# A nanobody against a HicB-like antitoxin

The binder covers a stretch of β-strands, their adjoining loops and one side of a helix on the target, a HicB-like antitoxin domain-containing protein. This surface mixes acidic side chains, histidines and a hydrophobic patch. All structures and binding effects described here are computed, not measured.

Target sequence: MMFDIILEKEEDGYWSVHCPALKGCHSQGSSKEEAIENMKEAIELYLEVAHEKAMTLTNSQSGLSLVTIAV

Starting nanobody (VHH): QVQLQESGGGLVQAGGSLRLSCAASGTTSSIVLRGWYRQAPGKERELVAGIYRGGSTYYADSVKGRFTISRDNAKNTVYLQMNSLKPEDTAVYYCAVGLRSKPYFFEDDYYWGQGTQVTVSS

In silico complex, binder last:
Amino acid sequence: MMFDIILEKEEDGYWSVHCPALKGCHSQGSSKEEAIENMKEAIELYLEVAHEKAMTLTNSQSGLSLVTIAV
Amino acid sequence: QVQLQESGGGLVQAGGSLRLSCAASGTTSSIVLRGWYRQAPGKERELVAGIYRGGSTYYADSVKGRFTISRDNAKNTVYLQMNSLKPEDTAVYYCAVGLRSKPYFFEDDYYWGQGTQVTVSS
């Protein structure tokens, strides 16, 4: 699974990162490489939480099904 | 600490425009993200728009092309220009900021304003 990420170097030399497909998912780092590694961890956690929320929703309402697909 | 003061909400007819403002004060040097969220009655709070410290922006699909986020760094203020308003845009709009305090952060790490009501009548 591939994610596009957008990096921006700030005036103080720090790097800010966000993932356009995952709104609200942000990372930063003192180097480009560090910011990317932090974003990988952020993406994994973001998706884990999103899955847990989907499970909660489908468990609390009849007529809903959770299906996971690989793309 | 960061304090947020929202303004610019109100009542407007469908098709009209409003401009929201959010002024930040306190220890603002660590702010890396400013944004707007909204919450309609009976619904969860949802992202509307955000702007990073470096200037890049992002929008919810439901508002793209109609809303524009911008900022004035000298005033520590972020704006949301809302055009072509629809009744479904009716909500309390919240200003939010993300701080550079962790290697990464999510919405539950934000500082939030008190909210300003926007009501769009048909």

Numbering runs sequentially along each chain, without an antibody scheme. Mutations are always in the binder, and each round is compared with the parent, the best design so far.

## Round 1: K102Y, P103S, Y104P

In CDR3, K102 and P103 hydrogen-bond through their backbones to target Q28, while Y104 lies against target S27 and the helix, hydrogen-bonding to E41. Replacing all three is predicted to weaken binding greatly, and no reliable pose emerges. Losing the aromatic ring or shifting the proline along the loop could be responsible.

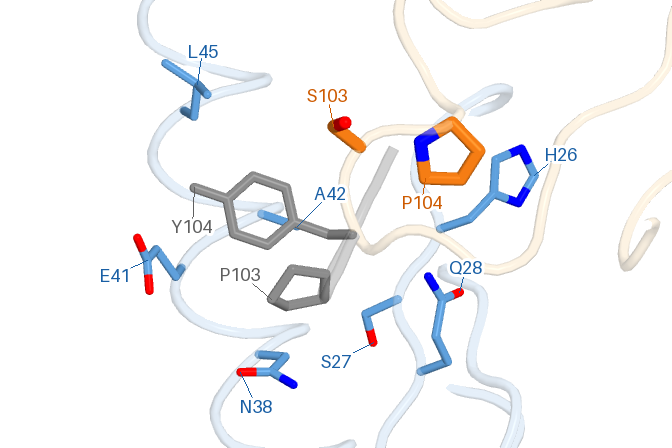
Y104P and P103S on the parent's pose near target Q28, N38 and E41, with old side chains gray, new ones orange and target residues blue. The close-ups each come from a single predicted structure, whose polar contacts are dashed; the description keeps to bonds found in a majority of the models.

## Round 2: L33S, G55W, P103L

L33 in CDR1 rests on target H26, G55 in CDR2 has no steady contact, and P103 meets target Q28 and N38. The modelled interface deteriorates sharply. With the binder's placement uncertain, no single mutation can be blamed.

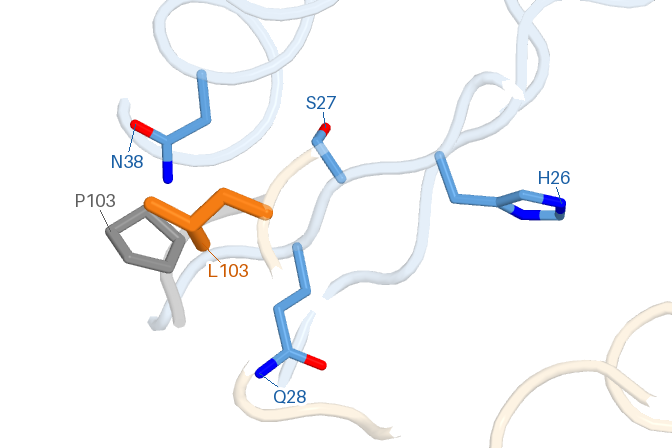
P103L near target H26, S27, Q28 and N38.

## Round 3: V32R

V32 in CDR1 only grazes target E10 and Q28. With arginine here, predicted affinity decreases steeply and the pose becomes unreliable. Although the nearby acid looks like a partner, a long, charged side chain may not fit.

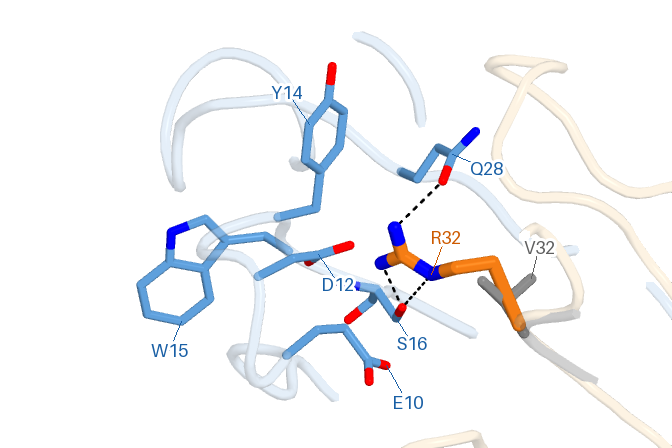
V32R near target E10, D12, Y14 and Q28.

## Round 4: P103Q

P103 pairs its backbone with target Q28 and leans on N38. The glutamine variant is expected to be a weaker binder, with no clear docking position. Glutamine keeps the backbone atoms, so proline's contribution is probably its ring, which restricts the loop's shape.

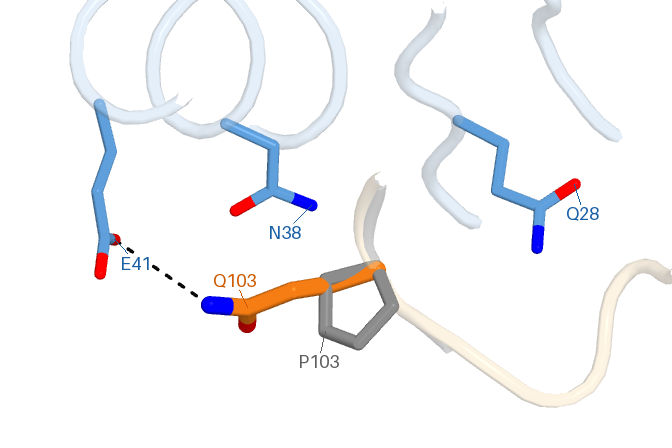
P103Q near target Q28, N38 and E41.

## Round 5: Y52L, Y104W, F106M

Y52 in CDR2 covers target H18 and H26. In CDR3, Y104 lines the target helix and F106 sits against target C25, A42, L45 and Y46. Predicted affinity decreases greatly, leaving no dependable pose. The replacements are all hydrophobic, which suggests that shape or the tyrosine hydroxyls matter too.

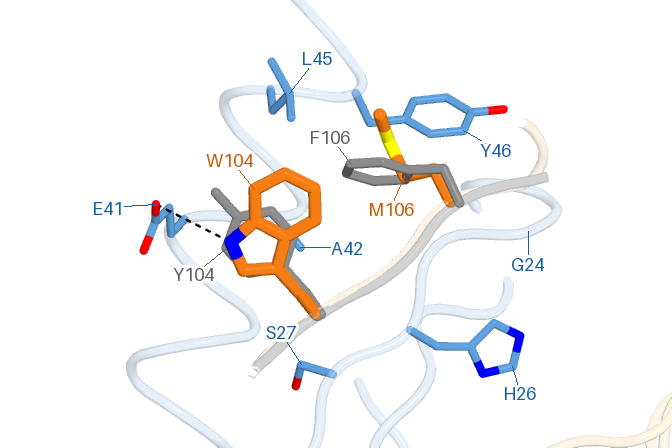
Y104W and F106M near target E41, A42, L45 and Y46.

## Round 6: G55I, P103V, Y110T

G55 has no regular partner, P103 adjoins target Q28 and N38, and Y110 in CDR3 brushes target G24 and H26. This set is predicted to weaken binding severely, and the complex is poorly defined. Losing the proline may contribute, as in round 4.

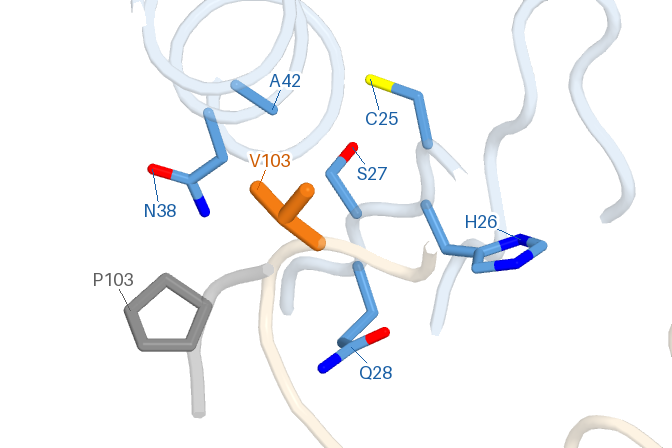
P103V on the parent's pose near target S27, Q28 and N38.

## Round 7: Y52F, R53K

In CDR2, Y52 contacts target H18 and H26, and R53 forms a salt bridge with target E10. The modelled interface deteriorates, and the binder has no trustworthy placement. Keeping a ring and a positive charge seems insufficient, perhaps because the hydroxyl or arginine's broad hydrogen-bonding group is needed.

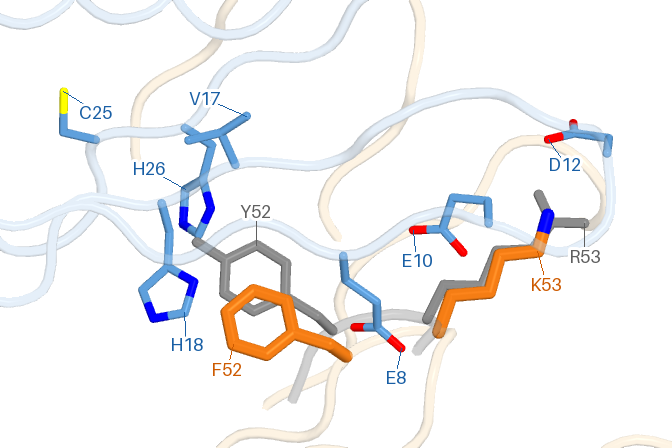
Y52F and R53K near target E10, H18 and H26.

## Round 8: R53K, Y104N, Y110Q

R53 pairs with target E10, Y104 spans target S27 and the helix, and Y110 skims target G24 and H26. The variant is expected to be a much weaker binder, and its pose is unresolved. One plausible cause is that asparagine cannot cover target A42 and L45 as a ring does.

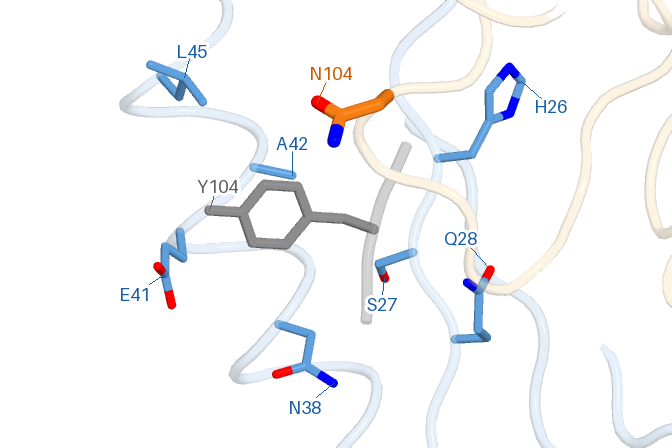
Y104N on the parent's pose near target E41, A42 and L45.

## Round 9: R100V

R100 in CDR3 forms salt bridges with target E10 and D12 and lies along Y14 and Q28. Valine is predicted to weaken binding greatly. No convincing pose remains, probably because a short, neutral side chain can neither reach nor complement the acids.

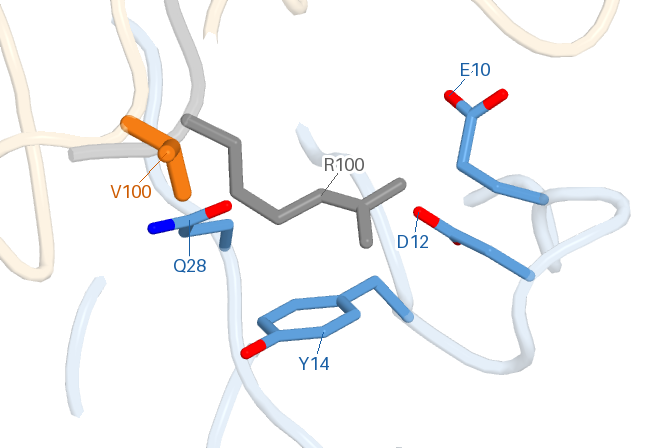
R100V near target E10, D12, Y14 and Q28.

## Round 10: V32P

V32 sits at the fringe of target E10 and Q28. With proline, the modelled interface deteriorates badly and loses its defined pose. Such light contacts explain little, but taken with V32R, the result suggests that valine supports the shape of CDR1.

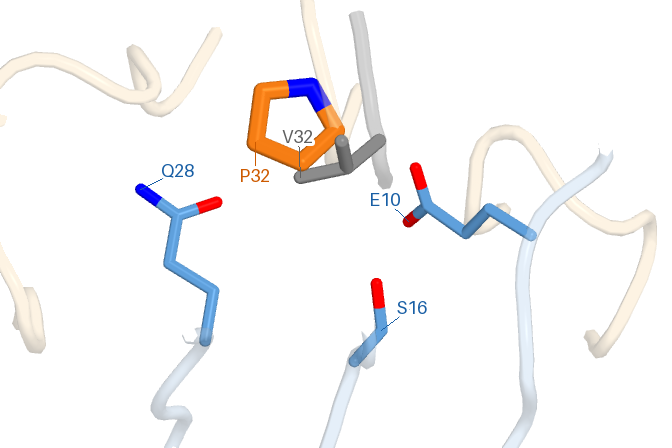
V32P near target E10, S16 and Q28.

## Round 11: L33T, P103Q, Y110Q

L33 touches target H26, P103 meets target Q28 and N38, and Y110 lies lightly against target G24 and H26. Predicted affinity decreases sharply, with no settled pose. The loss exceeds that of P103Q alone, so L33T, Y110Q or both probably add to it.

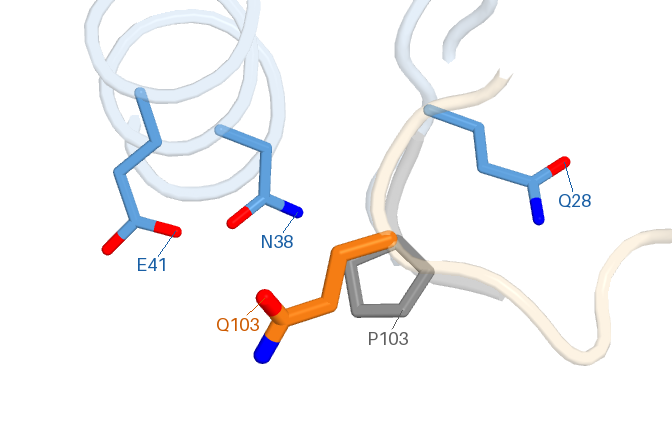
P103Q near target Q28, N38 and E41.

## Round 12: T28I, G55N

Neither T28 in CDR1 nor G55 in CDR2 contacts the target steadily. The double mutant is expected to be a stronger binder and becomes the parent. The new residues make no steady contact either, so contacts do not explain the gain. An effect on loop conformation is possible.

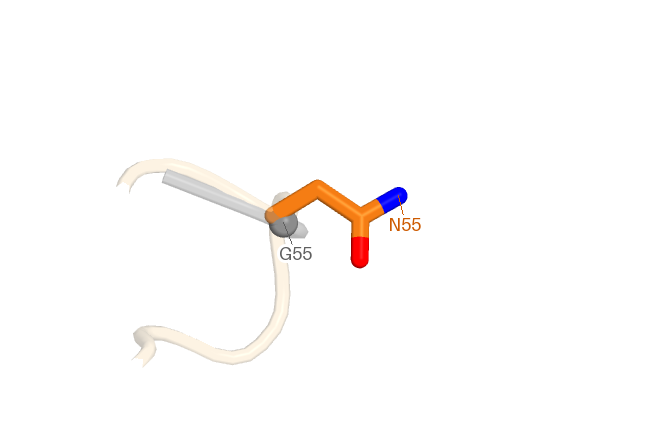
G55N with the old binder laid onto the new pose and no target residue close enough to draw.

## Round 13: Y110L

In this parent, Y110 makes only a glancing contact with target G24. Leucine is predicted to weaken binding substantially, and the docking becomes uncertain. The tyrosine may help to brace CDR3, a role its target contacts would not reveal.

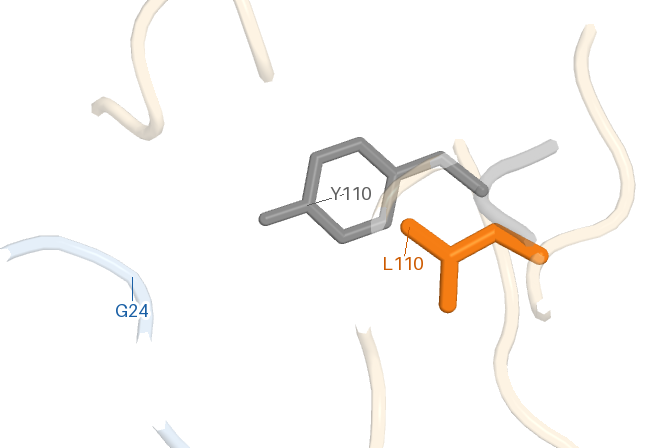
Y110L near target G24.

## Round 14: S56Y

S56 in CDR2 just reaches target H18. With tyrosine, the modelled interface improves greatly, and the mutation is carried forward. Y56 packs against target I6 and H18, hydrogen-bonds to H18, and bonds through its backbone to target E8. The ring probably covers strand surface that serine leaves open.

Other contacts shift too. Binder Y52 gains packing on target S16 and a hydrogen bond to the V17 backbone, losing one to the G24 backbone. Binder L33 replaces V32 against target H26, and framework L47 leaves target K23.

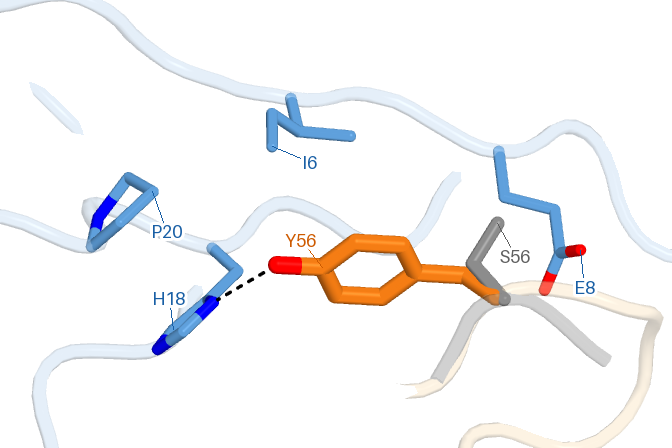
S56Y near target I6, E8, H18 and P20, with the old binder laid onto the new pose.

## Round 15: L33Q, L99I, K102G

L33 rests on target H26. In CDR3, L99 grazes target Q28, and the K102 backbone hydrogen-bonds to that same residue. Predicted affinity increases, and all three mutations join the parent.

Q33 still packs on target H26, I99 has no steady contact, and G102 keeps the backbone bond, which needs no lysine side chain. Framework R45 gains a backbone hydrogen bond to target K23, while binder Y104 loses touch with target N38. The gain cannot be assigned to any one mutation.

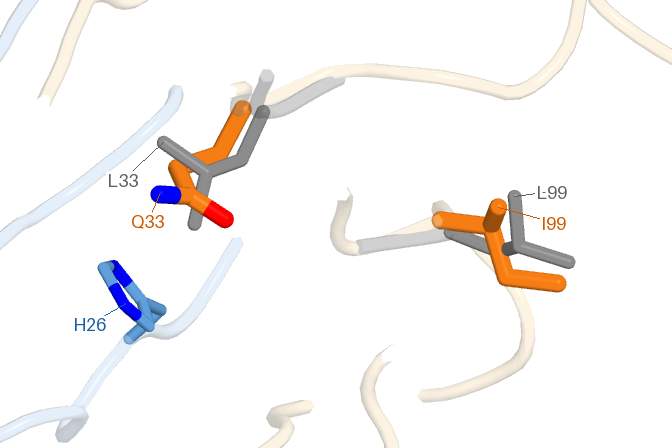
L33Q and L99I with target H26.

## Round 16: Y52T, G54S

Y52 now covers target S16, V17, H18 and H26, hydrogen-bonding to H26 and the V17 backbone. The G54 backbone bonds to target E8. The pair is predicted to weaken binding greatly and yields no credible pose. Threonine is probably too short for this span, and serine may disturb a turn suited to glycine.

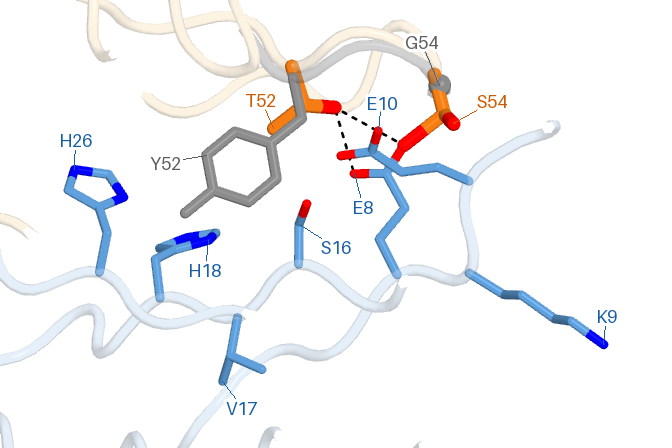
Y52T and G54S near target E8, S16, V17, H18 and H26.

## Round 17: F105S

F105 in CDR3 pairs its backbone with target H26 and lays its ring against H26 and Q28. With serine, the modelled interface deteriorates severely and no firm pose is found. Serine could make the same backbone bond, so the missing ring is the likely cause.

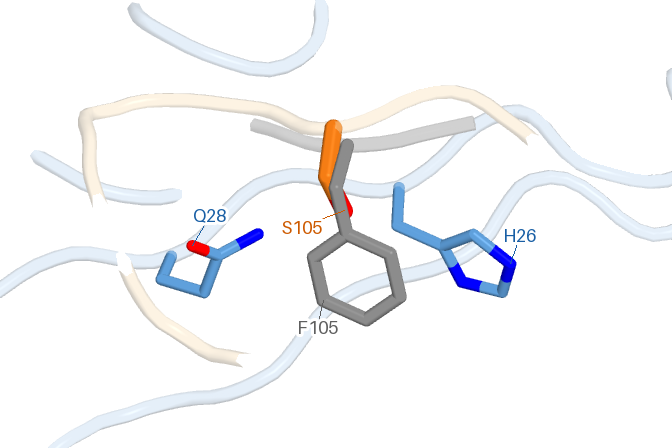
F105S near target H26 and Q28.

## Round 18: F105K

Here lysine replaces the F105 ring that lies on target H26 and Q28. The variant is expected to be a far weaker binder, with an indeterminate position. Together with F105S, this suggests a need for a flat, hydrophobic face that a long, charged chain cannot supply.

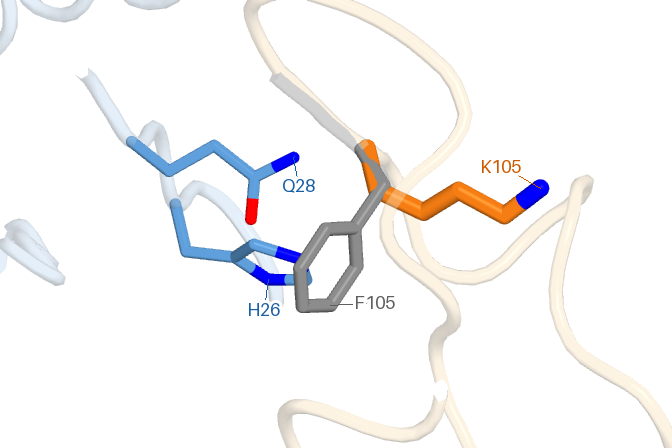
F105K near target H26 and Q28.

## Round 19: P103S, Y104F, F106Y

P103 meets target Q28 and N38, Y104 hydrogen-bonds to target E41, and F106 occupies the hydrophobic patch around target L45. Predicted affinity decreases steeply, and the pose is again uncertain. Loss of the proline, loss of the bond to E41 and a hydroxyl in the patch could each contribute.

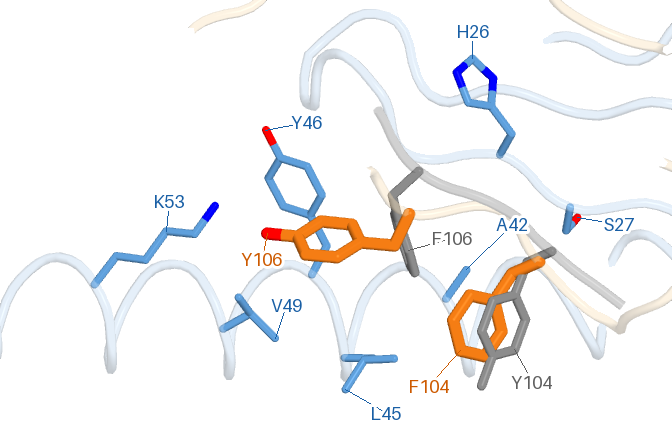
Y104F and F106Y near target A42, L45 and Y46.

## The resulting design

The best design comes from round 15 and carries T28I, L33Q, G55N, S56Y, L99I and K102G. It has a confidently modelled interface and is expected to be a much stronger binder than the start.

Final sequence: QVQLQESGGGLVQAGGSLRLSCAASGTISSIVQRGWYRQAPGKERELVAGIYRGNYTYYADSVKGRFTISRDNAKNTVYLQMNSLKPEDTAVYYCAVGIRSGPYFFEDDYYWGQGTQVTVSS

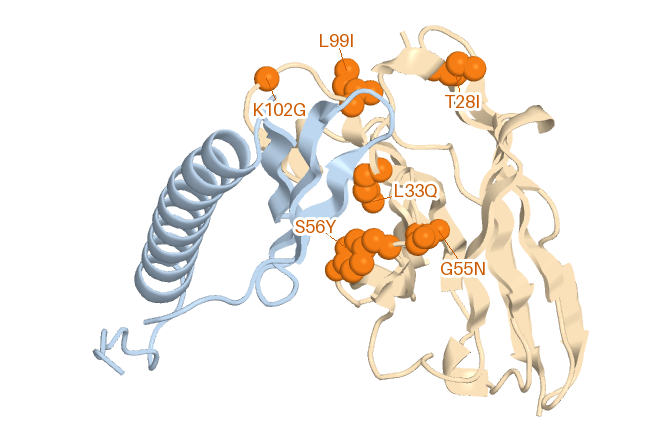
The whole final complex, with the target pale blue, the binder pale orange and side chains that differ from the start as orange spheres.

## What this target wants from a binder

The predictions favor aromatic cover over the target's strands: binder Y56 on target I6 and H18, Y52 across target H18 and H26, and F105 on target H26 and Q28. They also favor arginines at binder positions 100 and 53, facing target E10 and D12.

In CDR3, the preferred arrangement has P103 and F105 pairing their backbones with the target strand, Y104 hydrogen-bonding to target E41, and F106 against target A42, L45 and Y46. The evidence for Y52, R53, Y104 and F106 is less direct, since they change only alongside other residues.

The predictions argue against removing the charge at binder position 100, the proline at 103 or the ring at 105. Binder V32 and Y110 also seem best kept, although both look peripheral at the start. The clearest predicted gain comes from placing a tyrosine at position 56, where a small residue only just reaches the target.